# Tuning a nanobody against the catalytic subunit of molybdopterin synthase

The starting design is a 126-residue nanobody modelled against the catalytic subunit of molybdopterin synthase from Dimargaris, or possibly one domain of it. It sits across a strand and nearby helices of the target, held by its CDR2 and CDR3 loops. Every structure and binding effect described here comes from computation, not from measurement.

Target sequence: MTLSPLPPQSRNDVLLTADTLDFARVINQTRDPAAGAVGSFLGTTRDVFNGQPVEKLEYEAYVPMATKQLHAIIAEARQQWPLHHVSIAHRLGDCPVGEISVVIAVSSAHRQAALHAVEFLIQRLKETVPIWKKEVLGNGTGAWKENLEALAHRHHTPSSC

Starting nanobody: QVQLQESGGGLVQAGGSLTLSCAVSGLTSSIETLGWFRQAPGKEREFVAAILVSYDVTYYTDSVKGRFTISRDNAKNTVFLQMNSLKPEDTAVYYCAARVGRGITFSDNPSNYDYWGQGTQVTVSS

The two are predicted to dock like this:
């Protein structure tokens, strides 16, 4: 007979906000005495797009659907790896060069599950979550673009419809 | 400041129904998210349901989907939890919680809620 303590309650935390992301809070809220690892990813705004300086990114979302899709991809990750806590935060509105647009943090007993889940989550976020970005160039012009991976994925998987 | 007061708890037989109410007062215009949490003896406080004030979008933990409904009455600053098909496993103290300003949409983590009520006991007998 195996005696074990009550399992800690796993938590999912999803945040969409126009405020600057507090990545330390997002990461730290996944800590747990039963978790020996926290894996994380920070997405940041680069200073160049197609050879031209970028001033900032602007993010837009259909918030109800984006929130549901974020929870759906977390559920997908939990089907593949034994995870403790998962926290995903994404910034909306203006995200200047060098600032953080997305934070993903995952805790688990061991590092492999945490790191694999983080990689899976950022990939699935870009593929399925309806958050769009506009790259605002240094000359004041900009172009809206969908995530390229999401677009390519949709065109490569024609269904029976 | 925001004040929250739960009511409507009590004893009910399995399969029965209860409606919980949470009266919200104080600086209510700053509230972005209202939620219900519960805590059974010996367990951590767990997420039950939440409603995003700006969008009227609702979220539920899996064990209550299809049985519980969160709603609100803007005119009376009241949030409700309709609990149907109650099970003994639903026995807990139920807490109303509020998250204020900063454009946050959803969290099932209690540490992301700023104000809490004192709780109301729900007991489901078999």
């Amino acid at each position: 007979m195996t005696l074990s303590p009550l399992p800690p309650q796993s938590r999912n935390d999803v945040l969409l906000t126009a405020d600057t992301l507090d990545f330390a809070r997002v990461i730290n809220q996944t800590r747990d005495p039963a978790a020996g690892a926290v894996g994380s990813f920070l997405g940041t705004t680069r200073d160049v797009f197609n050879g031209q300086p970028v001033e900032k990114l602007e993010y837009e979302a259909y918030v109800p659907m984006a929130t549901k899709q974020l929870h759906a991809i977390i559920a997908e990750a939990r089907q593949q790896w034994p995870l403790h806590h998962v926290s995903i935060a994404h910034r909306l509105g203006d995200c200047p060069v060098g600032e953080i647009s997305v934070v993903i943090a995952v805790s688990s007993a061991h590092r492999q599950a945490a790191l694999h889940a983080v990689e899976f989550l950022i990939q699935r976020l870009k593929e399925t979550v309806p958050i769009w970005k506009k790259e605002v160039l240094g000359n004041g012009t900009g172009a809206w673009k969908e995530n390229l991976e999401a677009l390519a994925h949709r065109h490569h998987t024609p269904s029976s419809c | 400041q925001v004040q929250l007061q739960e009511s409507g708890g009590g004893l009910v037989q399995a399969g029965g129904s209860l409606t919980l109410s949470c009266a919200v007062s104080g600086l209510t215009s700053s509230i972005e998210t209202l939620g219900w949490f519960r805590q059974a003896p010996g367990k951590e406080r767990e997420f039950v349901a939440a409603i995003l004030v700006s969008y009227d979008v609702t979220y539920y933990t899996d064990s209550v989907k299809g049985r519980f409904t969160i709603s609100r009455d803007n005119a009376k600053n009241t949030v409700f939890l309709q609990m149907n098909s109650l099970k003994p496993e639903d026995t807990a103290v139920y807490y109303c919680a509020a998250r204020v300003g900063r454009g946050i949409t959803f969290s099932d983590n209690p540490s992301n809620y700023d104000y809490w009520g004192q709780g109301t006991q729900v007991t489901v007998s078999s």

Residues are numbered sequentially along each chain, without an antibody numbering scheme. In CDR2, Tyr55, Val57 and Tyr59 rest on the target's helical residues Val63, Pro64 and Thr67, and CDR3's Phe106 joins them against Thr67 and His71. The stretch from Ser107 to Asn112 makes largely polar contacts with the target's Arg11, Asn12, Asp13 and Arg25. The nanobody's Arg102 lies against the target's Asp19, while its Arg99 sits near the like charge of Arg25.

All mutations are in the nanobody. Each mutant is built on, and compared with, the baseline: the highest-ranking design up to that point.

## 1. p.Phe106Tyr and p.Asn112Gly

Phe106 packs against the target's Thr67 and His71, and Asn112 hydrogen-bonds to Asp13 and Arg25. This mutant adds a hydroxyl to the first and removes the side chain of the second.

It ranks lower, and the starting design remains the baseline. No reliable binding pose emerges. Glycine cannot make asparagine's side-chain hydrogen bonds and may loosen the loop, but the two mutations cannot be judged separately here.

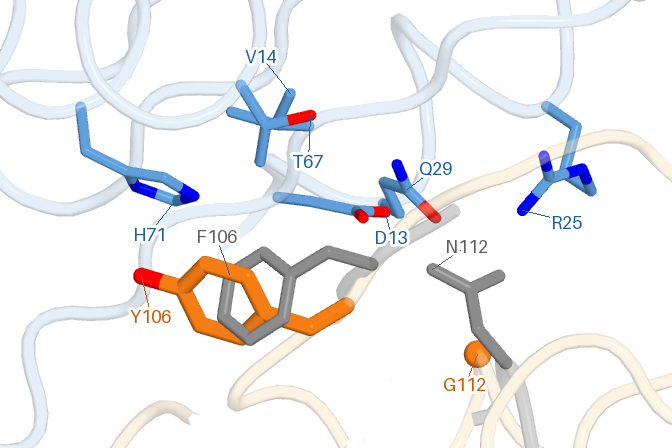
Mutations p.Phe106Tyr and p.Asn112Gly, with old side chains in gray, new in orange, and target residues including Asp13, Arg25, Thr67 and His71 in blue. Dashes in these pictures mark polar contacts in a single prediction; the description keeps to bonds found in a majority of the models.

## 2. p.Arg102Tyr and p.Pro110Thr

Arg102, which rests on the target's Asp19, becomes an uncharged aromatic. Pro110, which only grazes Arg11, becomes a more flexible threonine.

The result is a poorer predicted binder and is set aside. Its placement on the target is again uncertain. Losing a positive charge beside an aspartate could be costly, as could losing proline's restraint on the backbone.

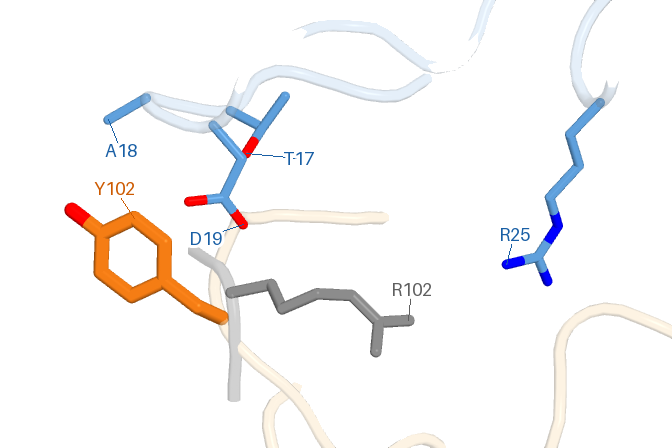
Mutation p.Arg102Tyr near the target's Thr17, Ala18, Asp19 and Arg25.

## 3. p.Ile104Val and p.Phe106Tyr

Ile104 makes only glancing contact with the target's Leu15, Leu16 and Thr17, and is shortened by one carbon. Phe106, against Thr67 and His71, becomes tyrosine.

Predicted binding is improved, and both mutations enter the baseline. Val104 forms a backbone-to-backbone hydrogen bond with Leu16 and packs against Val63. Tyr106 pairs its backbone with Val14 and rests on Val14 and His71. The nanobody's Thr105 also gains a hydrogen bond to the Val14 backbone, and Asn112 gains one to Gln29.

CDR3 now appears to run along the target's strand as an extra strand would. This pairing probably explains the gain, although neither mutation can take the credit alone.

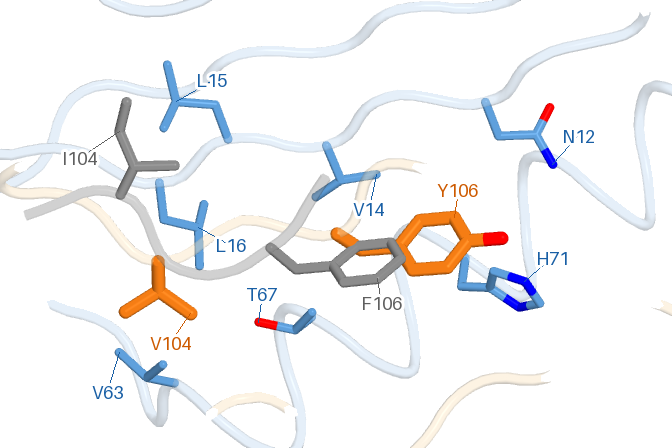
Mutations p.Ile104Val and p.Phe106Tyr beside the target's Val14, Leu16, Val63 and His71.

## 4. p.Gly103Ser

Gly103 lightly brushes the target's Leu15, Leu16 and Thr17. Serine gives this position a small polar side chain.

The mutant ranks far lower and is dropped. It has no dependable pose, so no contacts explain the result. This particular version of the loop may accommodate the change poorly.

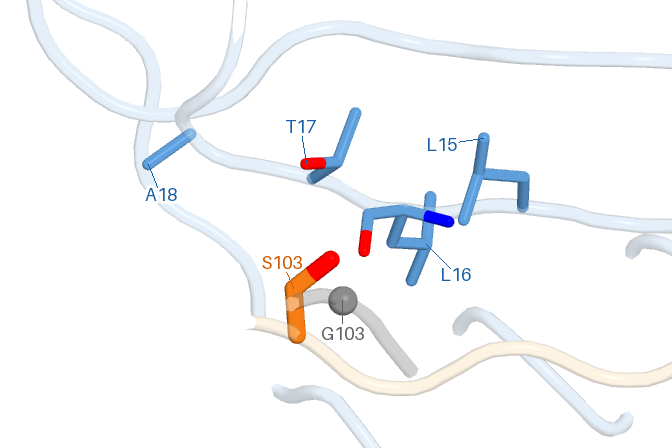
Mutation p.Gly103Ser, laid onto the baseline's pose, beside the target's Leu15, Leu16, Thr17 and Ala18.

## 5. p.Asp108Glu

Asp108 packs against the target's Arg11 and Asn12 and hydrogen-bonds to the Asn12 backbone, but its negative charge lies close to Asp13. Glutamate carries the same charge on a longer side chain.

Predicted affinity rises, so Glu108 joins the baseline. The contacts with Arg11 and Asn12 persist, a backbone hydrogen bond to Asp13 appears, and the close approach of like charges is gone. The extra methylene probably lets the carboxylate move clear of Asp13. The gain comes even though the nanobody's Asn112 loses its hydrogen bond to that residue.

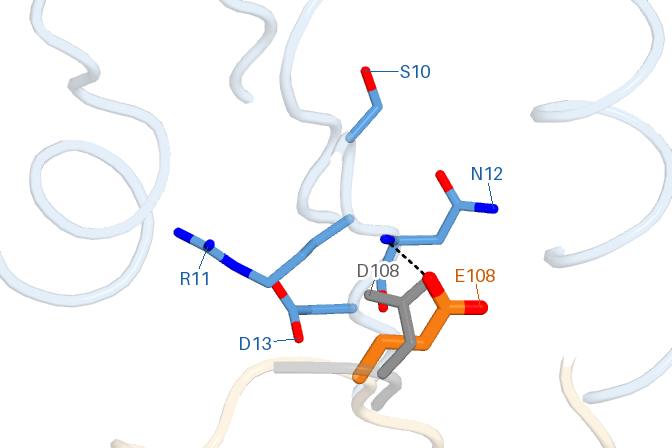
Mutation p.Asp108Glu alongside the target's Ser10, Arg11, Asn12 and Asp13.

## 6. p.Gly103Ser and p.Tyr106Phe

Gly103, still in faint contact with the target's Leu15 through Thr17, again becomes serine. Tyr106, which packs against Asn12, Val14 and His71 and pairs with the Val14 backbone, returns to phenylalanine.

This combination ranks higher and becomes the baseline. Ser103 packs against Thr17 and hydrogen-bonds to it. Phe106 keeps the backbone pairing, while its ring settles on Thr67 and His71. Elsewhere, the nanobody's Asn109 gains a hydrogen bond to Gln29, and Ser107 stops packing against Asp13.

The same serine fared badly in mutant 4, but its surroundings now differ at both 106 and 108. Its value seems to depend on how the rest of the loop sits.

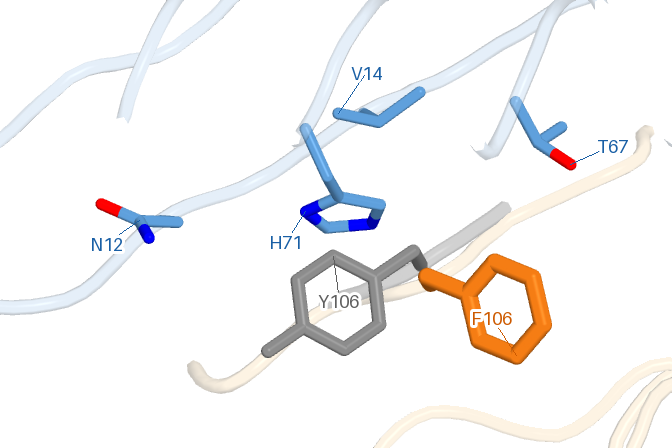
Mutation p.Tyr106Phe among the target's Asn12, Val14, Thr67 and His71.

## 7. p.Glu108Gln and p.Ser111Ala

Glu108, in contact with the target's Arg11, Asn12 and Asp13, loses its charge. Ser111, now scarcely touching Arg25, loses its hydroxyl.

Together they are predicted to weaken binding, and neither is kept. Gln108 reproduces the glutamate's contacts, and Ala111 makes a backbone hydrogen bond to Arg25. However, the nanobody's Arg99 again lies near the positive charge of Arg25. That repulsion, or the loss of a negative charge beside Arg11, could account for the decline; the responsible mutation is unclear.

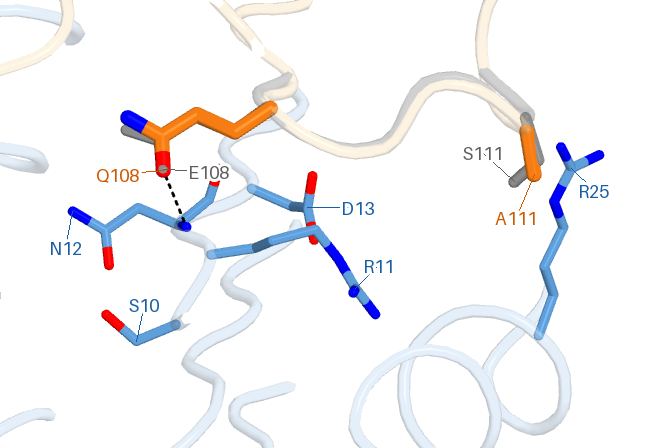
Mutations p.Glu108Gln and p.Ser111Ala with the target's Arg11, Asn12, Asp13 and Arg25.

## 8. p.Asn112Tyr

Asn112 hydrogen-bonds to the target's Arg25 and Gln29, both on a helix. Tyrosine replaces its compact amide with a large ring.

Predicted binding is reduced, so asparagine stays. Tyr112 packs against both residues and still hydrogen-bonds to Gln29, but the bond to Arg25 is lost. Ser107 also regains its packing on the target's Asp13. At this polar patch, added packing apparently does not repay a well-placed hydrogen bond.

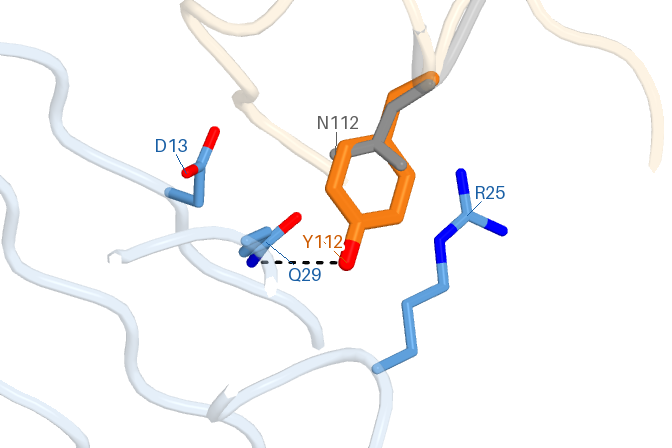
Mutation p.Asn112Tyr near the target's Asp13, Arg25 and Gln29.

## 9. p.Glu108Asp

Glu108 lies against the target's Arg11 and Asn12 and makes a backbone hydrogen bond to Asp13. This mutation restores the shorter, original aspartate.

Predicted affinity falls sharply, and the baseline keeps glutamate. Asp108 loses the bond to Asp13 and once more brings the two negative charges together. The nanobody's Asn109 loses its hydrogen bonds to Asp13 and Gln29, although Asn112 recovers one to Asp13. Together with mutant 5, this suggests that side-chain length matters here even when charge is unchanged.

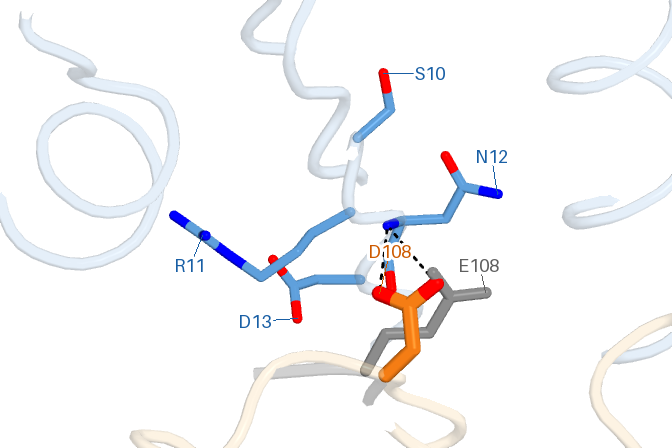
Mutation p.Glu108Asp beside the target's Ser10, Arg11, Asn12 and Asp13.

## 10. p.Thr105Ser

Thr105 has only marginal contact with the target's Val14 and Leu15 in the current baseline. Serine retains its hydroxyl and omits its methyl group.

The mutant is a better predicted binder, and Ser105 is carried forward. The contacts do not explain why: serine touches the same residues just as lightly, and Asn109 loses its hydrogen bond to the target's Gln29. An unbranched side chain might let the loop settle more easily.

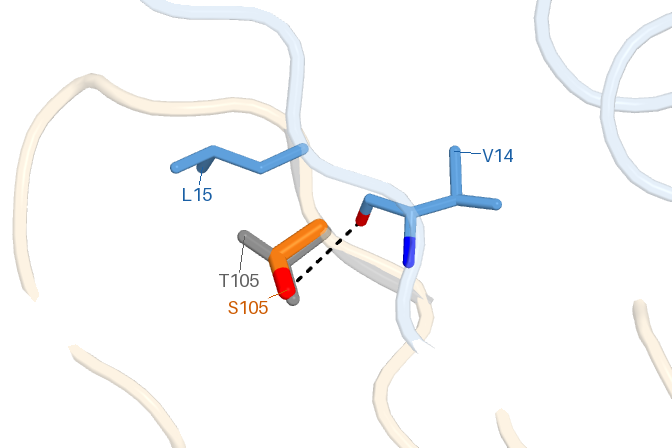
Mutation p.Thr105Ser next to the target's Val14 and Leu15.

## 11. p.Phe106Tyr

Phe106 pairs with the backbone of the target's Val14 and packs against Thr67 and His71. This time the hydroxyl is added with no accompanying mutation.

The mutant ranks much lower, and phenylalanine is retained. Tyr106 keeps the backbone pairing and His71 contact, but leaves Thr67 for Asn12 and Val14. The nanobody's Tyr59 makes the opposite move, trading its hydrogen bond to Asn12 for one to Thr67.

The hydroxyl seems to force a less favorable arrangement of these two rings. Mutant 3 may therefore have improved despite its tyrosine, although that loop differed at other positions.

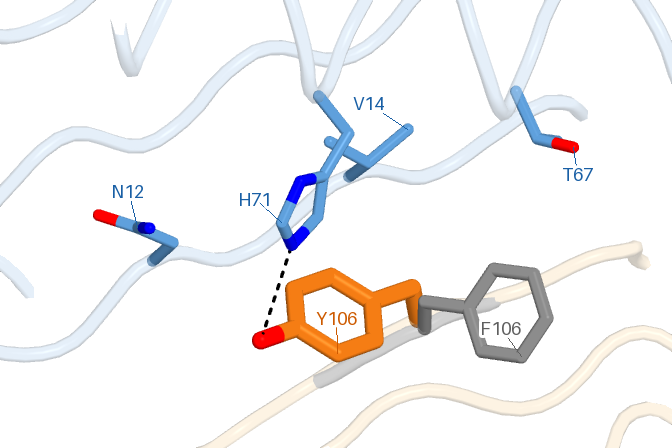
Mutation p.Phe106Tyr with the target's Asn12, Val14, Thr67 and His71.

## 12. p.Ser103Gln

Ser103 both touches and hydrogen-bonds to the target's Thr17. Glutamine is also polar, but reaches farther.

This mutation is predicted to weaken binding and is not adopted. Gln103 packs against Leu15 and Thr17 without making the hydrogen bond. Its amide probably overshoots a partner that serine's short side chain can meet in this loop.

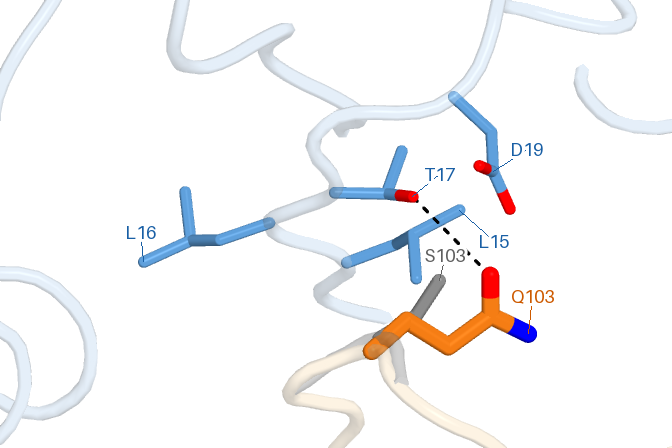
Mutation p.Ser103Gln beside the target's Leu15, Leu16, Thr17 and Asp19.

## 13. p.Tyr59Leu and p.Ser103Arg

Tyr59 hydrogen-bonds to the target's Asn12 and packs against His71, while Ser103 bonds to Thr17. They become an aliphatic leucine and a long, positively charged arginine.

Predicted binding is greatly reduced, leaving the baseline as it is. The mutant cannot be placed on the target with confidence. Leucine cannot supply tyrosine's hydrogen bond, and arginine may be too long for the Thr17 contact. Either or both could be responsible.

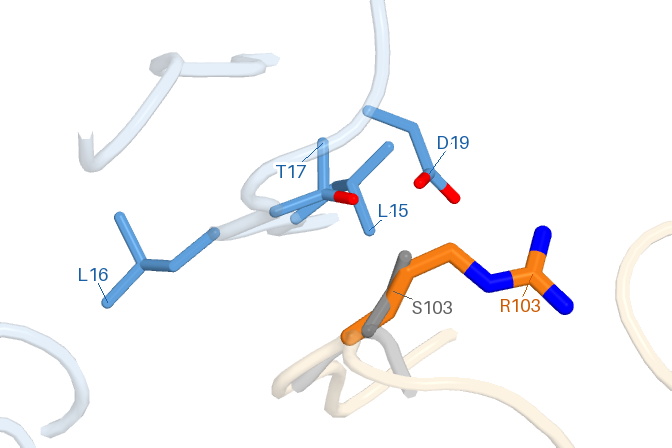
Mutation p.Ser103Arg near the target's Leu15, Leu16, Thr17 and Asp19.

## 14. p.Tyr55Met

Tyr55 in CDR2 covers the target's Val63 and Pro64. Methionine offers a flexible hydrophobic chain in place of the ring.

The design ranks lower, so Tyr55 remains. Met55 touches the same residues, and a new contact appears between the nanobody's framework Lys43 and the target's Leu6. These contacts do not clearly explain the decline, but aromatic rings often stack well against proline, and methionine may cover it less snugly.

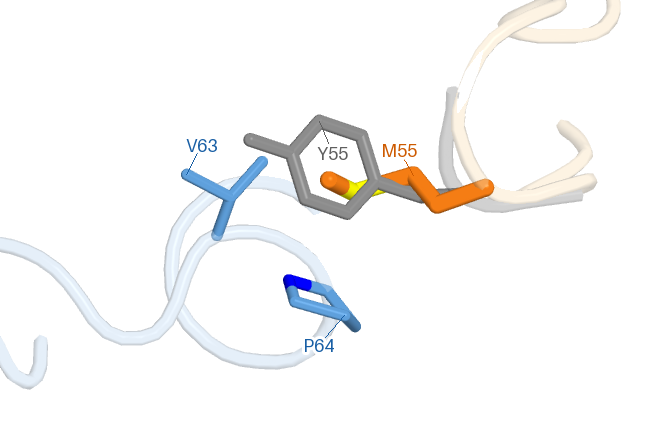
Mutation p.Tyr55Met against the target's Val63 and Pro64.

## 15. p.Val57Phe

Val57 rests on the target's Pro64. Phenylalanine keeps the position hydrophobic while adding considerable bulk.

This is a much poorer predicted binder and is discarded. Phe57 leaves Pro64 and packs against Lys68, while the nanobody's Ser105 gains packing on the target's Leu15. The ring is probably too large for the space valine occupies.

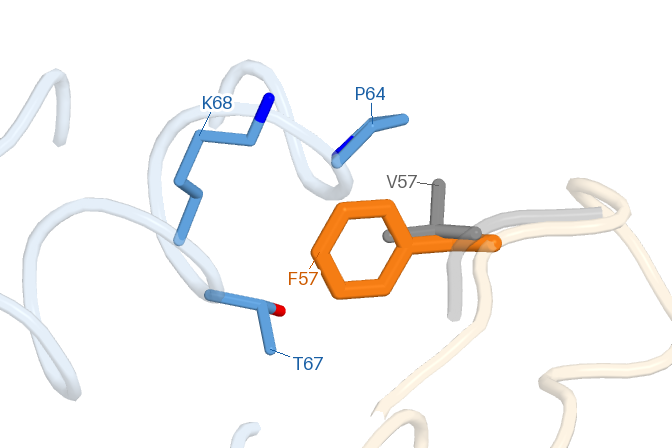
Mutation p.Val57Phe near the target's Pro64, Thr67 and Lys68.

## 16. p.Val57Leu

Val57, on the target's Pro64, now becomes leucine, an aliphatic residue one carbon larger.

Predicted binding is essentially unchanged, and the baseline keeps valine. Leu57 holds on to Pro64 and also reaches Val63. The site appears to tolerate a little extra size without rewarding it.

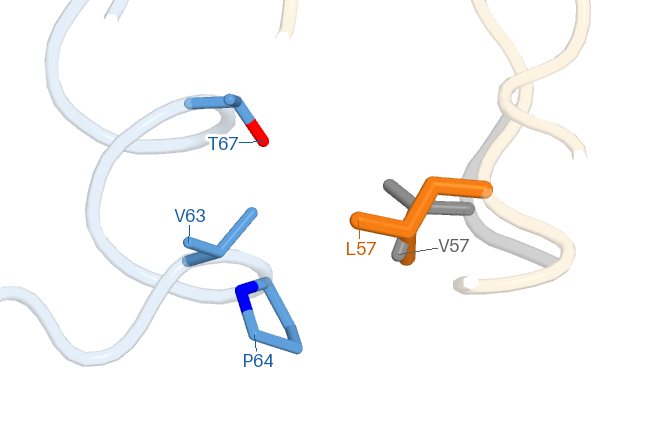
Mutation p.Val57Leu beside the target's Val63, Pro64 and Thr67.

## The final design

The best design overall is mutant 10, which ranks far higher than the start and has a confidently predicted interface. It carries p.Gly103Ser, p.Ile104Val, p.Thr105Ser and p.Asp108Glu, all in CDR3.

Final nanobody: QVQLQESGGGLVQAGGSLTLSCAVSGLTSSIETLGWFRQAPGKEREFVAAILVSYDVTYYTDSVKGRFTISRDNAKNTVFLQMNSLKPEDTAVYYCAARVGRSVSFSENPSNYDYWGQGTQVTVSS

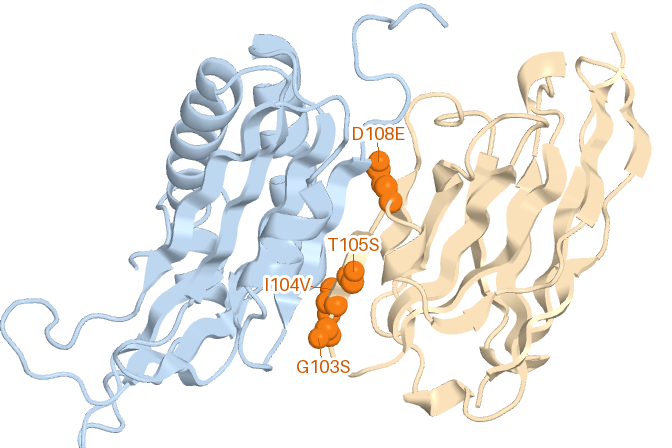
The whole final complex, with the target in pale blue, the nanobody in pale orange, and side chains that differ from the start as orange spheres.

## What this target wants from a binder

The predictions favor a loop that pairs with the target's strand, joining the backbones of nanobody residues 104, 106 and 108 to Leu16, Val14 and Asn12. Along this loop, they favor valine at 104 against Leu16 and Val63, serine at 105, and phenylalanine at 106 against Thr67 and His71. Glutamate at 108 packs beside Arg11 without crowding Asp13. Serine at 103 bonds to Thr17, though its benefit appears only with Phe106 and Glu108 present.

Around that core, the favored design covers the target's Val63 and Pro64 with an aromatic ring at 55 and a modest aliphatic side chain at 57. Tyr59 links the target's Asn12 and His71, Ser107 bonds to Asp13, and the compact amide of Asn112 reaches Arg25 and Gln29.

The predictions argue against aspartate at 108, tyrosine at 106 in the final loop, long side chains at 103, methionine at 55, and bulky rings at 57 or 112. On this surface, small adjustments of length and shape fare better than added bulk.